# A nanobody against an AMP-binding enzyme, side chain by side chain

The starting design is a 115-residue nanobody that sits against a helix and its neighbouring loops near the C-terminal end of the target sequence. The target is an AMP-binding enzyme from the Terrabacteria group, or possibly one domain of it.

Target: MIVDGWLATGDRMSTNGDGVLTFVGRTKQIIVHDGSNICPQEVEDALQEHPDVSGAVAVGIHDLVHGENVRAYVTLLPNDPAPTESELITFARDRIGYKAPTSIVVLDQLPLNATGKVNRVAIRAMANQAAS

Starting nanobody: QVQLQESGGGLVQAGGSLRLSCAASGSAISNQVTTWYRQAPGKQREWVATMDNEGGTVYASSVEGRFTLSRDNAKNTVYLQMNSLKPEDTAVYYCNLLDDDRFYWGQGTQVTVSS

A model of the two together, with the target as the first chain:
Amino acid sequence: MIVDGWLATGDRMSTNGDGVLTFVGRTKQIIVHDGSNICPQEVEDALQEHPDVSGAVAVGIHDLVHGENVRAYVTLLPNDPAPTESELITFARDRIGYKAPTSIVVLDQLPLNATGKVNRVAIRAMANQAAS
Amino acid sequence: QVQLQESGGGLVQAGGSLRLSCAASGSAISNQVTTWYRQAPGKQREWVATMDNEGGTVYASSVEGRFTLSRDNAKNTVYLQMNSLKPEDTAVYYCNLLDDDRFYWGQGTQVTVSS
């Protein structure tokens, strides 16, 4: 991810200061798995190709071995039988390989912010609950 | 050094109310994400509610409509108003601050709701 030439300085600091804050915020959304950058949007798009998935949000969760693993939170359309976690992971793996989630949590609904968009901050907080 | 101090816990009868406080130092709470978690004996820590960095609030379904987040920026404190308390709300409540990519935790405050 490149904003305002931040990479030209070799670190997260920009020449103007404002670029540093913007780049840091956008960099925080990238998931780093085994040293590889994974864009959450790519994971989300892959999952949403599944006919039973109505929404998807991907976040990184800390992992001692891999740095971060991908966790996705999904909502499902009514279906009988509903897809299992394993089936959804396999579906994603067939499409995006190593970038696929290692875990998937099904929610009744995705949390929304005041503007009606998915509240990614709340999703990240949910993902943090198991750390201690 | 970022530090969080929870307070306001205690023993209350079912149907009662408590207000928890999370006072922060070392970082301004107004620009950061504050989250309450709770952990009942023998259970995993569960997410309760989050105030995002713009002041928007999201609640777990088990507490929505009963719990309300607010903040006082002058006191650098976030509050969790807990109404209509139930025995299943009994837990240690932890405040968490996400400042950049780092999580900071308080020590927890005990809430006990008797039937």

Every structure and every effect on binding described here is computed rather than measured. Numbering runs sequentially along each chain and follows no antibody scheme.

The nanobody meets the helix with both its framework and its binding loops, the CDRs. Its Val33 and Asp52 lie against target Val121, and its Thr35 against target Ala125. Framework Tyr37 and Trp47 together cover target Ala125, Met126, Asn128 and Gln129. Val58 of CDR2 spans the helix and the preceding loop, while CDR3 reaches target Lys28 and Asn128. Each mutant is made from the best design so far and compared with it.

## CDR1 at the helix, CDR3 at target Lys28 and Arg124

The first mutant swaps Val33 to Trp in CDR1, where the valine rests on target Val121. Judged against the starting design, the swap confers diminished predicted binding. The mutant cannot be placed reliably on the target, so its contacts are unknown. An indole may simply be too large for a spot where two valines meet.

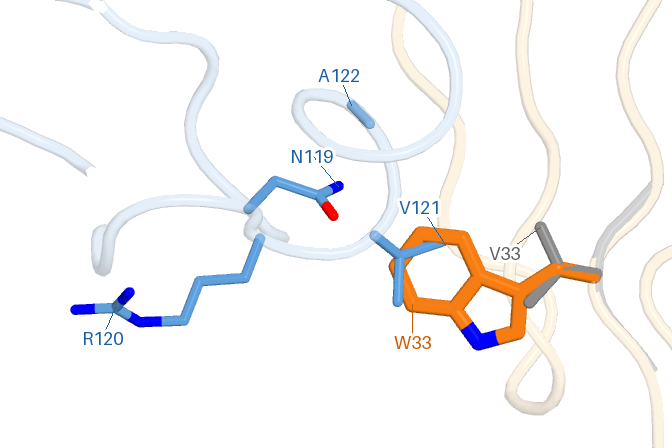
Val33 to Trp, overlaid on the earlier pose, with the old side chain gray, the new one orange and target Asn119, Arg120, Val121 and Ala122 blue. Here and below, any dashes link polar atoms that lie close in one sampled model; some don't hold up in repeat predictions, and the text doesn't count them.

In CDR3, Asp101 to Phe replaces an acid that lies against target Lys28. This mutant shows a computed loss in affinity, and no dependable pose emerges. A plausible reading is that the ring gives up a favorable charge near the lysine and adds bulk that finds no partner.

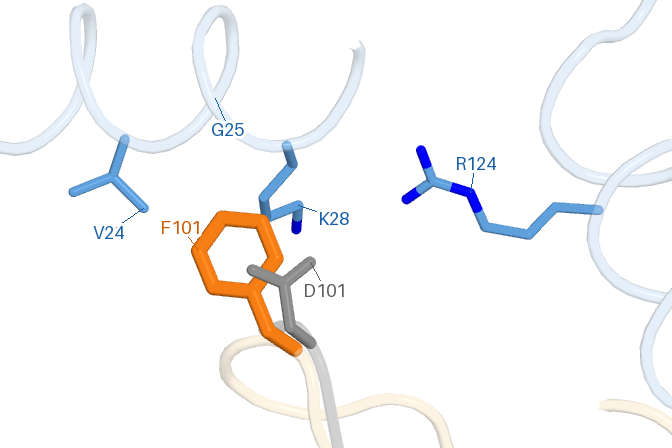
Asp101 to Phe, overlaid on the earlier pose near target Val24, Gly25, Lys28 and Arg124.

The next mutant combines Asp52 to Gly, Asp100 to Glu and Asp101 to Glu. Asp52 touches target Val121, Asp100 forms a salt bridge with target Lys28, and Asp101 lies against that same lysine. Per the model, the combination probably impairs recognition of the target, and its placement is uncertain. Both CDR3 charges survive, so the cost could come from the longer acids or from losing the side chain at 52.

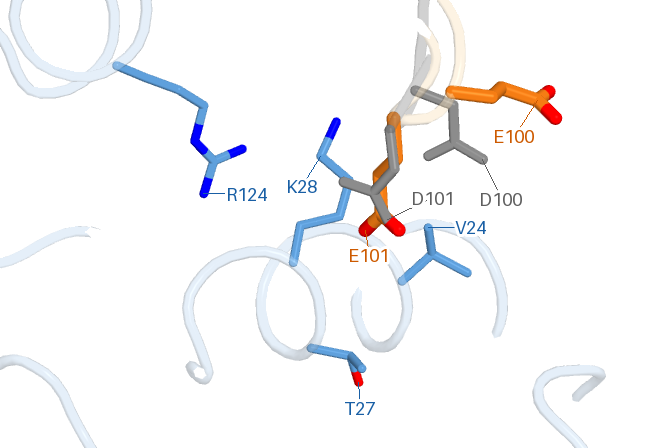
Asp100 to Glu and Asp101 to Glu on the earlier pose, with target Val24, Thr27, Lys28 and Arg124.

Leu98 to Arg alters a CDR3 residue that only grazes target Arg124. Compared with the best design so far, it is predicted to weaken binding. There is no trustworthy pose to inspect, but repulsion between neighbouring arginines is a reasonable guess.

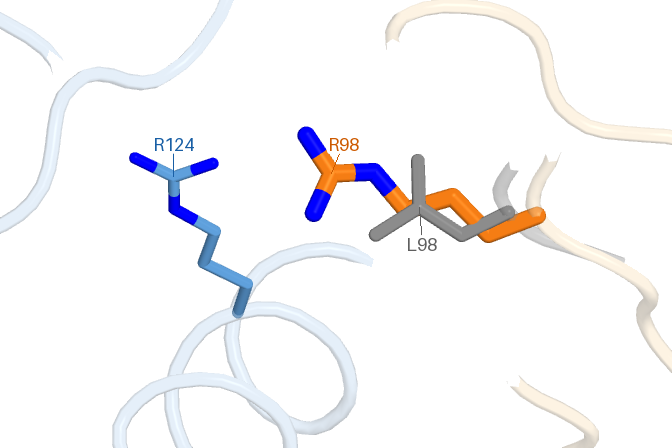
Leu98 to Arg beside target Arg124.

## CDR2 and CDR3 along the helix

Asp52 to Glu, Val58 to Pro and Asn96 to Lys come together. Asp52 meets target Val121, Val58 contacts target Pro111, Asn119 and Ala122, and Asn96 brushes target Asn128. For this mutant, the prediction is a loss in affinity, with no settled binding position. Proline removes a backbone NH and could distort the strand, though the other swaps may equally be responsible.

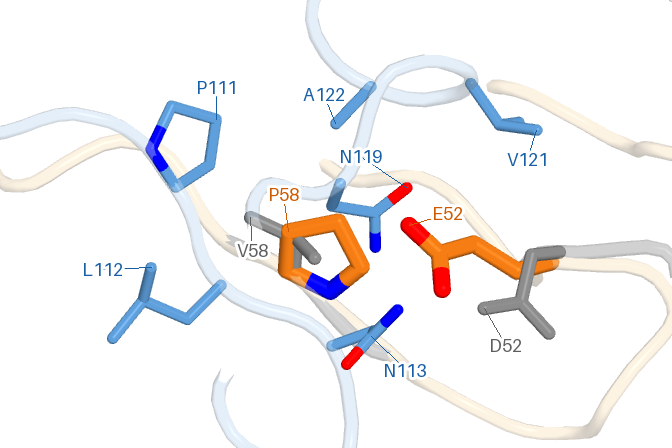
Val58 to Pro and Asp52 to Glu on the earlier pose, with target Pro111, Asn119, Val121 and Ala122 among the residues drawn.

Asp52 to Tyr changes only the CDR2 acid beside target Val121. According to the model, it probably harms recognition. The complex is too uncertain to read contacts from, but the result suggests that a large ring is a poor substitute for the short carboxylate, even with a hydrophobic neighbour.

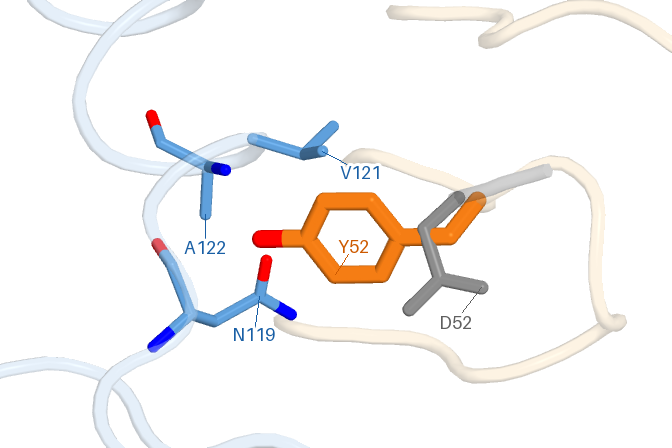
Asp52 to Tyr, overlaid on the earlier pose near target Asn119, Val121 and Ala122.

Another mutant joins Asp52 to Gly, Asp100 to Pro and Phe103 to Tyr. The old residues contact target Val121, Lys28 and Asn128, respectively. Judged against the best design so far, still the starting one, these swaps confer weaker modelled binding. No clear pose results. Proline cannot keep the salt bridge and glycine has no side chain to pack, but these possible costs cannot be separated from that of the added hydroxyl.

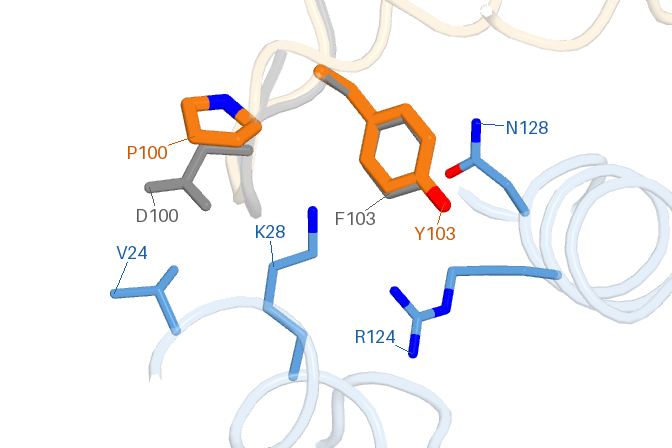
Phe103 to Tyr and Asp100 to Pro on the earlier pose, with target Val24, Lys28, Arg124 and Asn128.

## CDR2 and the loop before the helix

Gly56 to Thr adds a side chain at a CDR2 position with no consistent target contact. This mutant shows a large gain in predicted affinity. Thr56 lies against target Asn113 and hydrogen-bonds to the backbone of target Ala114. Loops often leave backbone groups free to pair, so a small residue that can both pack and hydrogen-bond likely provides a new anchor. The swap is carried forward.

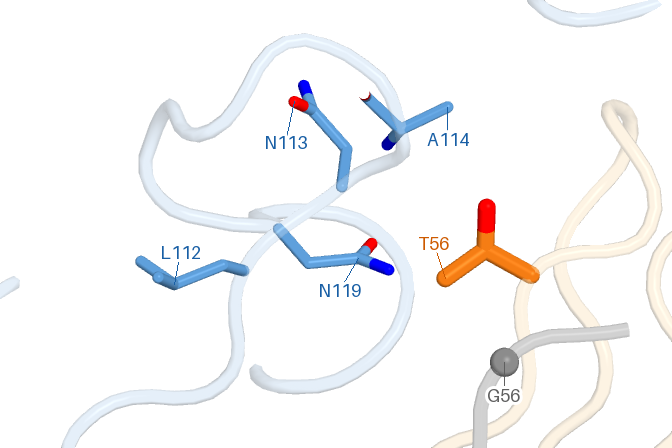
Gly56 to Thr with target Leu112, Asn113, Ala114 and Asn119.

With Thr56 in place, Val58 to Asn replaces a side chain touching target Pro111 and Ala122. Per the model, it probably enhances recognition. Asn58 keeps both contacts and adds hydrogen bonds to the backbone of target Leu112 and to target Asn119, while nanobody Tyr37 picks up packing against target Gln129. An amide can both donate and accept hydrogen bonds, which appears to suit this polar loop. Asn58 is kept alongside Thr56.

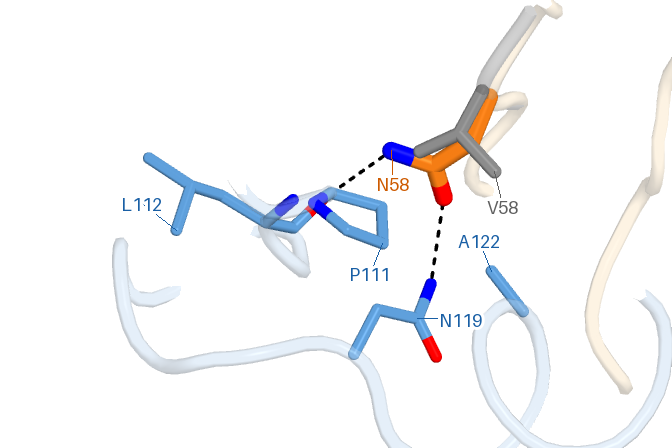
Val58 to Asn with target Pro111, Leu112, Asn119 and Ala122.

## The helix face and its edges

The next mutant carries Val33 to Ile, Asp52 to Tyr and Asp101 to Gln. Val33 and Asp52 both touch target Val121, Asp52 now also hydrogen-bonds to target Asn119, and Asp101 hardly reaches target Lys28. Against the best design so far, the set confers greatly diminished predicted binding, and the nanobody has no well-defined placement. Crowding around target Val121 and loss of the aspartate's hydrogen bond are plausible causes, though no swap is isolated here.

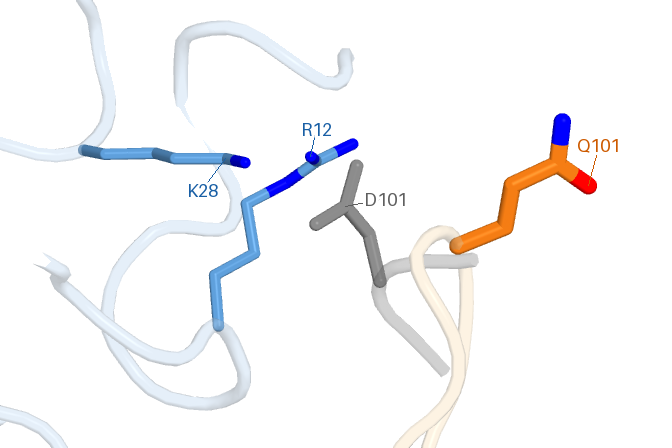
Asp101 to Gln, overlaid on the earlier pose near target Arg12 and Lys28.

Thr50 to Val exchanges a hydroxyl for a methyl in CDR2, where the threonine rests on target Ala122 and Ala125. The computed result is a loss in affinity. Val50 touches the same alanines, but the pose shifts. Those contacts do not explain the loss; perhaps the hydroxyl helps hold the local geometry. Thr50 stays.

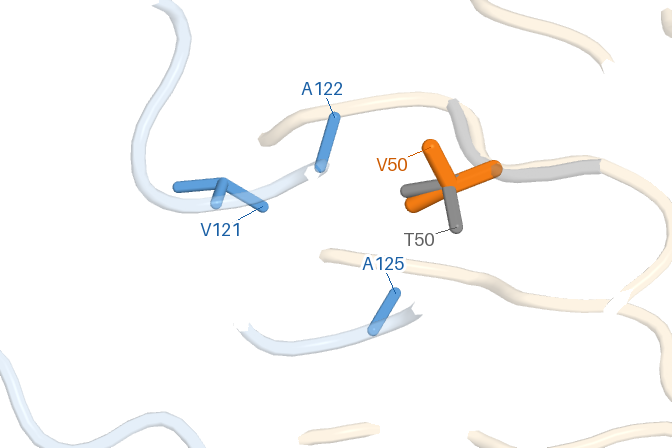
Thr50 to Val, with the old binder overlaid on the new pose beside target Val121, Ala122 and Ala125.

Thr50 to Leu, Asn58 to Tyr and Asp101 to Trp enlarge three side chains. Thr50 faces the helix alanines, Asn58 bonds to target Leu112 and Asn119 while touching Pro111 and Ala122, and Asp101 skims target Lys28. By the model's account, the mutant probably impairs recognition severely. No reliable complex is found. Extra bulk may hold the surfaces apart, and tyrosine is unlikely to reproduce the amide's hydrogen bonds.

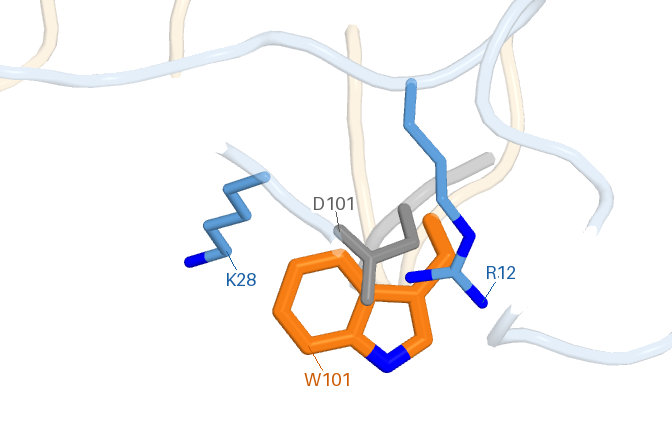
Asp101 to Trp, overlaid on the earlier pose near target Arg12 and Lys28.

Asn31 to Asp in CDR1 is combined with Arg102 to Thr and Phe103 to Leu in CDR3. Asn31 and Arg102 have no lasting target contact, and Phe103 lies against target Asn128. Judged against the best design so far, these swaps confer improved predicted binding. Asp31 and Thr102 likewise make no stable contact, and Leu103 still meets target Asn128. Nanobody Tyr37 gains packing against target Ala125 and loses its hydrogen bond to target Asn128.

These contacts offer no clear explanation. The smaller leucine might let Tyr37 settle differently, or the more negative overall charge might help. All three swaps are carried forward, with none singled out.

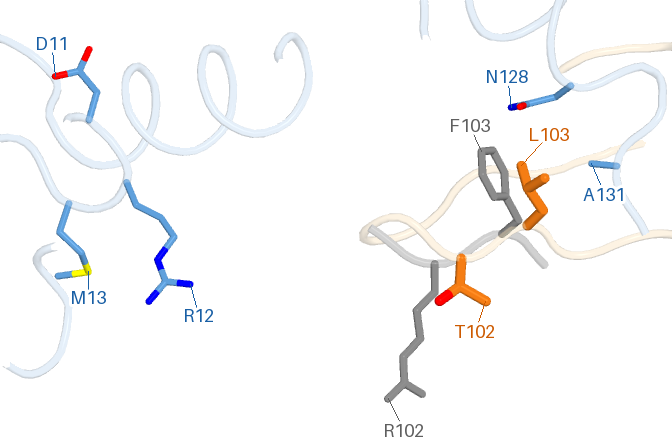
Phe103 to Leu and Arg102 to Thr with target Asp11, Arg12, Met13, Asn128 and Ala131.

Asp52 to Trp replaces the acid that hydrogen-bonds to target Asn119 and touches target Val121. This mutant shows a large loss in modelled affinity, and its pose is unresolved. As with tyrosine, the likely trouble is a bulky ring in a place suited to a short polar group.

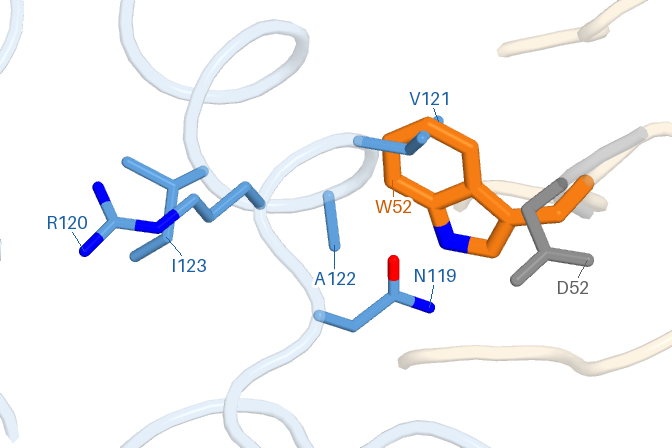
Asp52 to Trp, overlaid on the earlier pose near target Asn119 through Ile123.

Val33 to Leu lengthens the CDR1 side chain that rests on target Val121. Per the model, it probably impairs recognition sharply, leaving no dependable pose. Taken with the tryptophan result, this suggests that hydrophobicity alone is insufficient and that valine's compact shape matters.

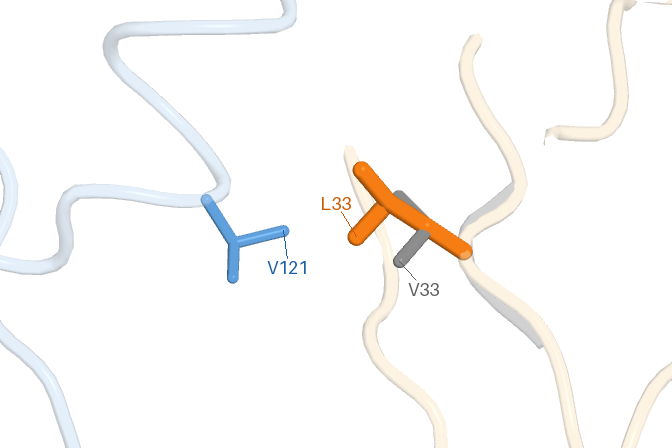
Val33 to Leu, overlaid on the earlier pose beside target Val121.

## The whole interface

The best design overall carries Asn31 to Asp, Gly56 to Thr, Val58 to Asn, Arg102 to Thr and Phe103 to Leu. It is predicted to bind far better than the start, and its interface is modelled with confidence.

Final nanobody: QVQLQESGGGLVQAGGSLRLSCAASGSAISDQVTTWYRQAPGKQREWVATMDNEGTTNYASSVEGRFTLSRDNAKNTVYLQMNSLKPEDTAVYYCNLLDDDTLYWGQGTQVTVSS

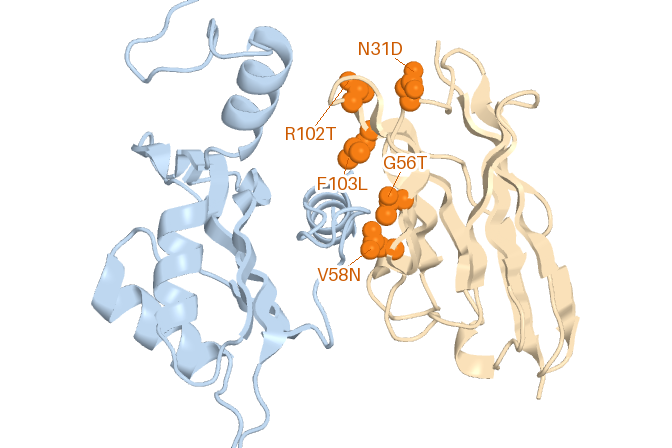
The final complex, with the target pale blue, the binder pale orange and the side chains that differ from the start as orange spheres.

The predictions favor a binder that covers the helix closely and meets the preceding loop with small polar side chains. In the final model, the framework carries much of the interface. Aromatic Tyr37 and Trp47 cover the helix from target Ala125 to Gln129, Arg45 bonds to the backbone of target Gln129 and Ala131, and Trp105 touches target Ser132. Ser61 and Glu64 hydrogen-bond to target Asp108 and Gln109. No mutant tests these framework positions.

The clearest predicted gains lie in CDR2. Threonine is favored at 56, against target Asn113, although its bond to target Ala114 is not seen in the final model. Asparagine is favored at 58, where it links target Leu112 and Asn119. At the helix, the predictions favor compact Val33, hydroxyl-bearing Thr50 and short, acidic Asp52. Leucine serves at 103, at least in company with Asp31 and Thr102.

The predictions argue against larger side chains at 33, aromatic rings at 52 or 101, valine at 50 and arginine at 98. On this target they favor short side chains that supply hydrogen bonds over added hydrophobic bulk.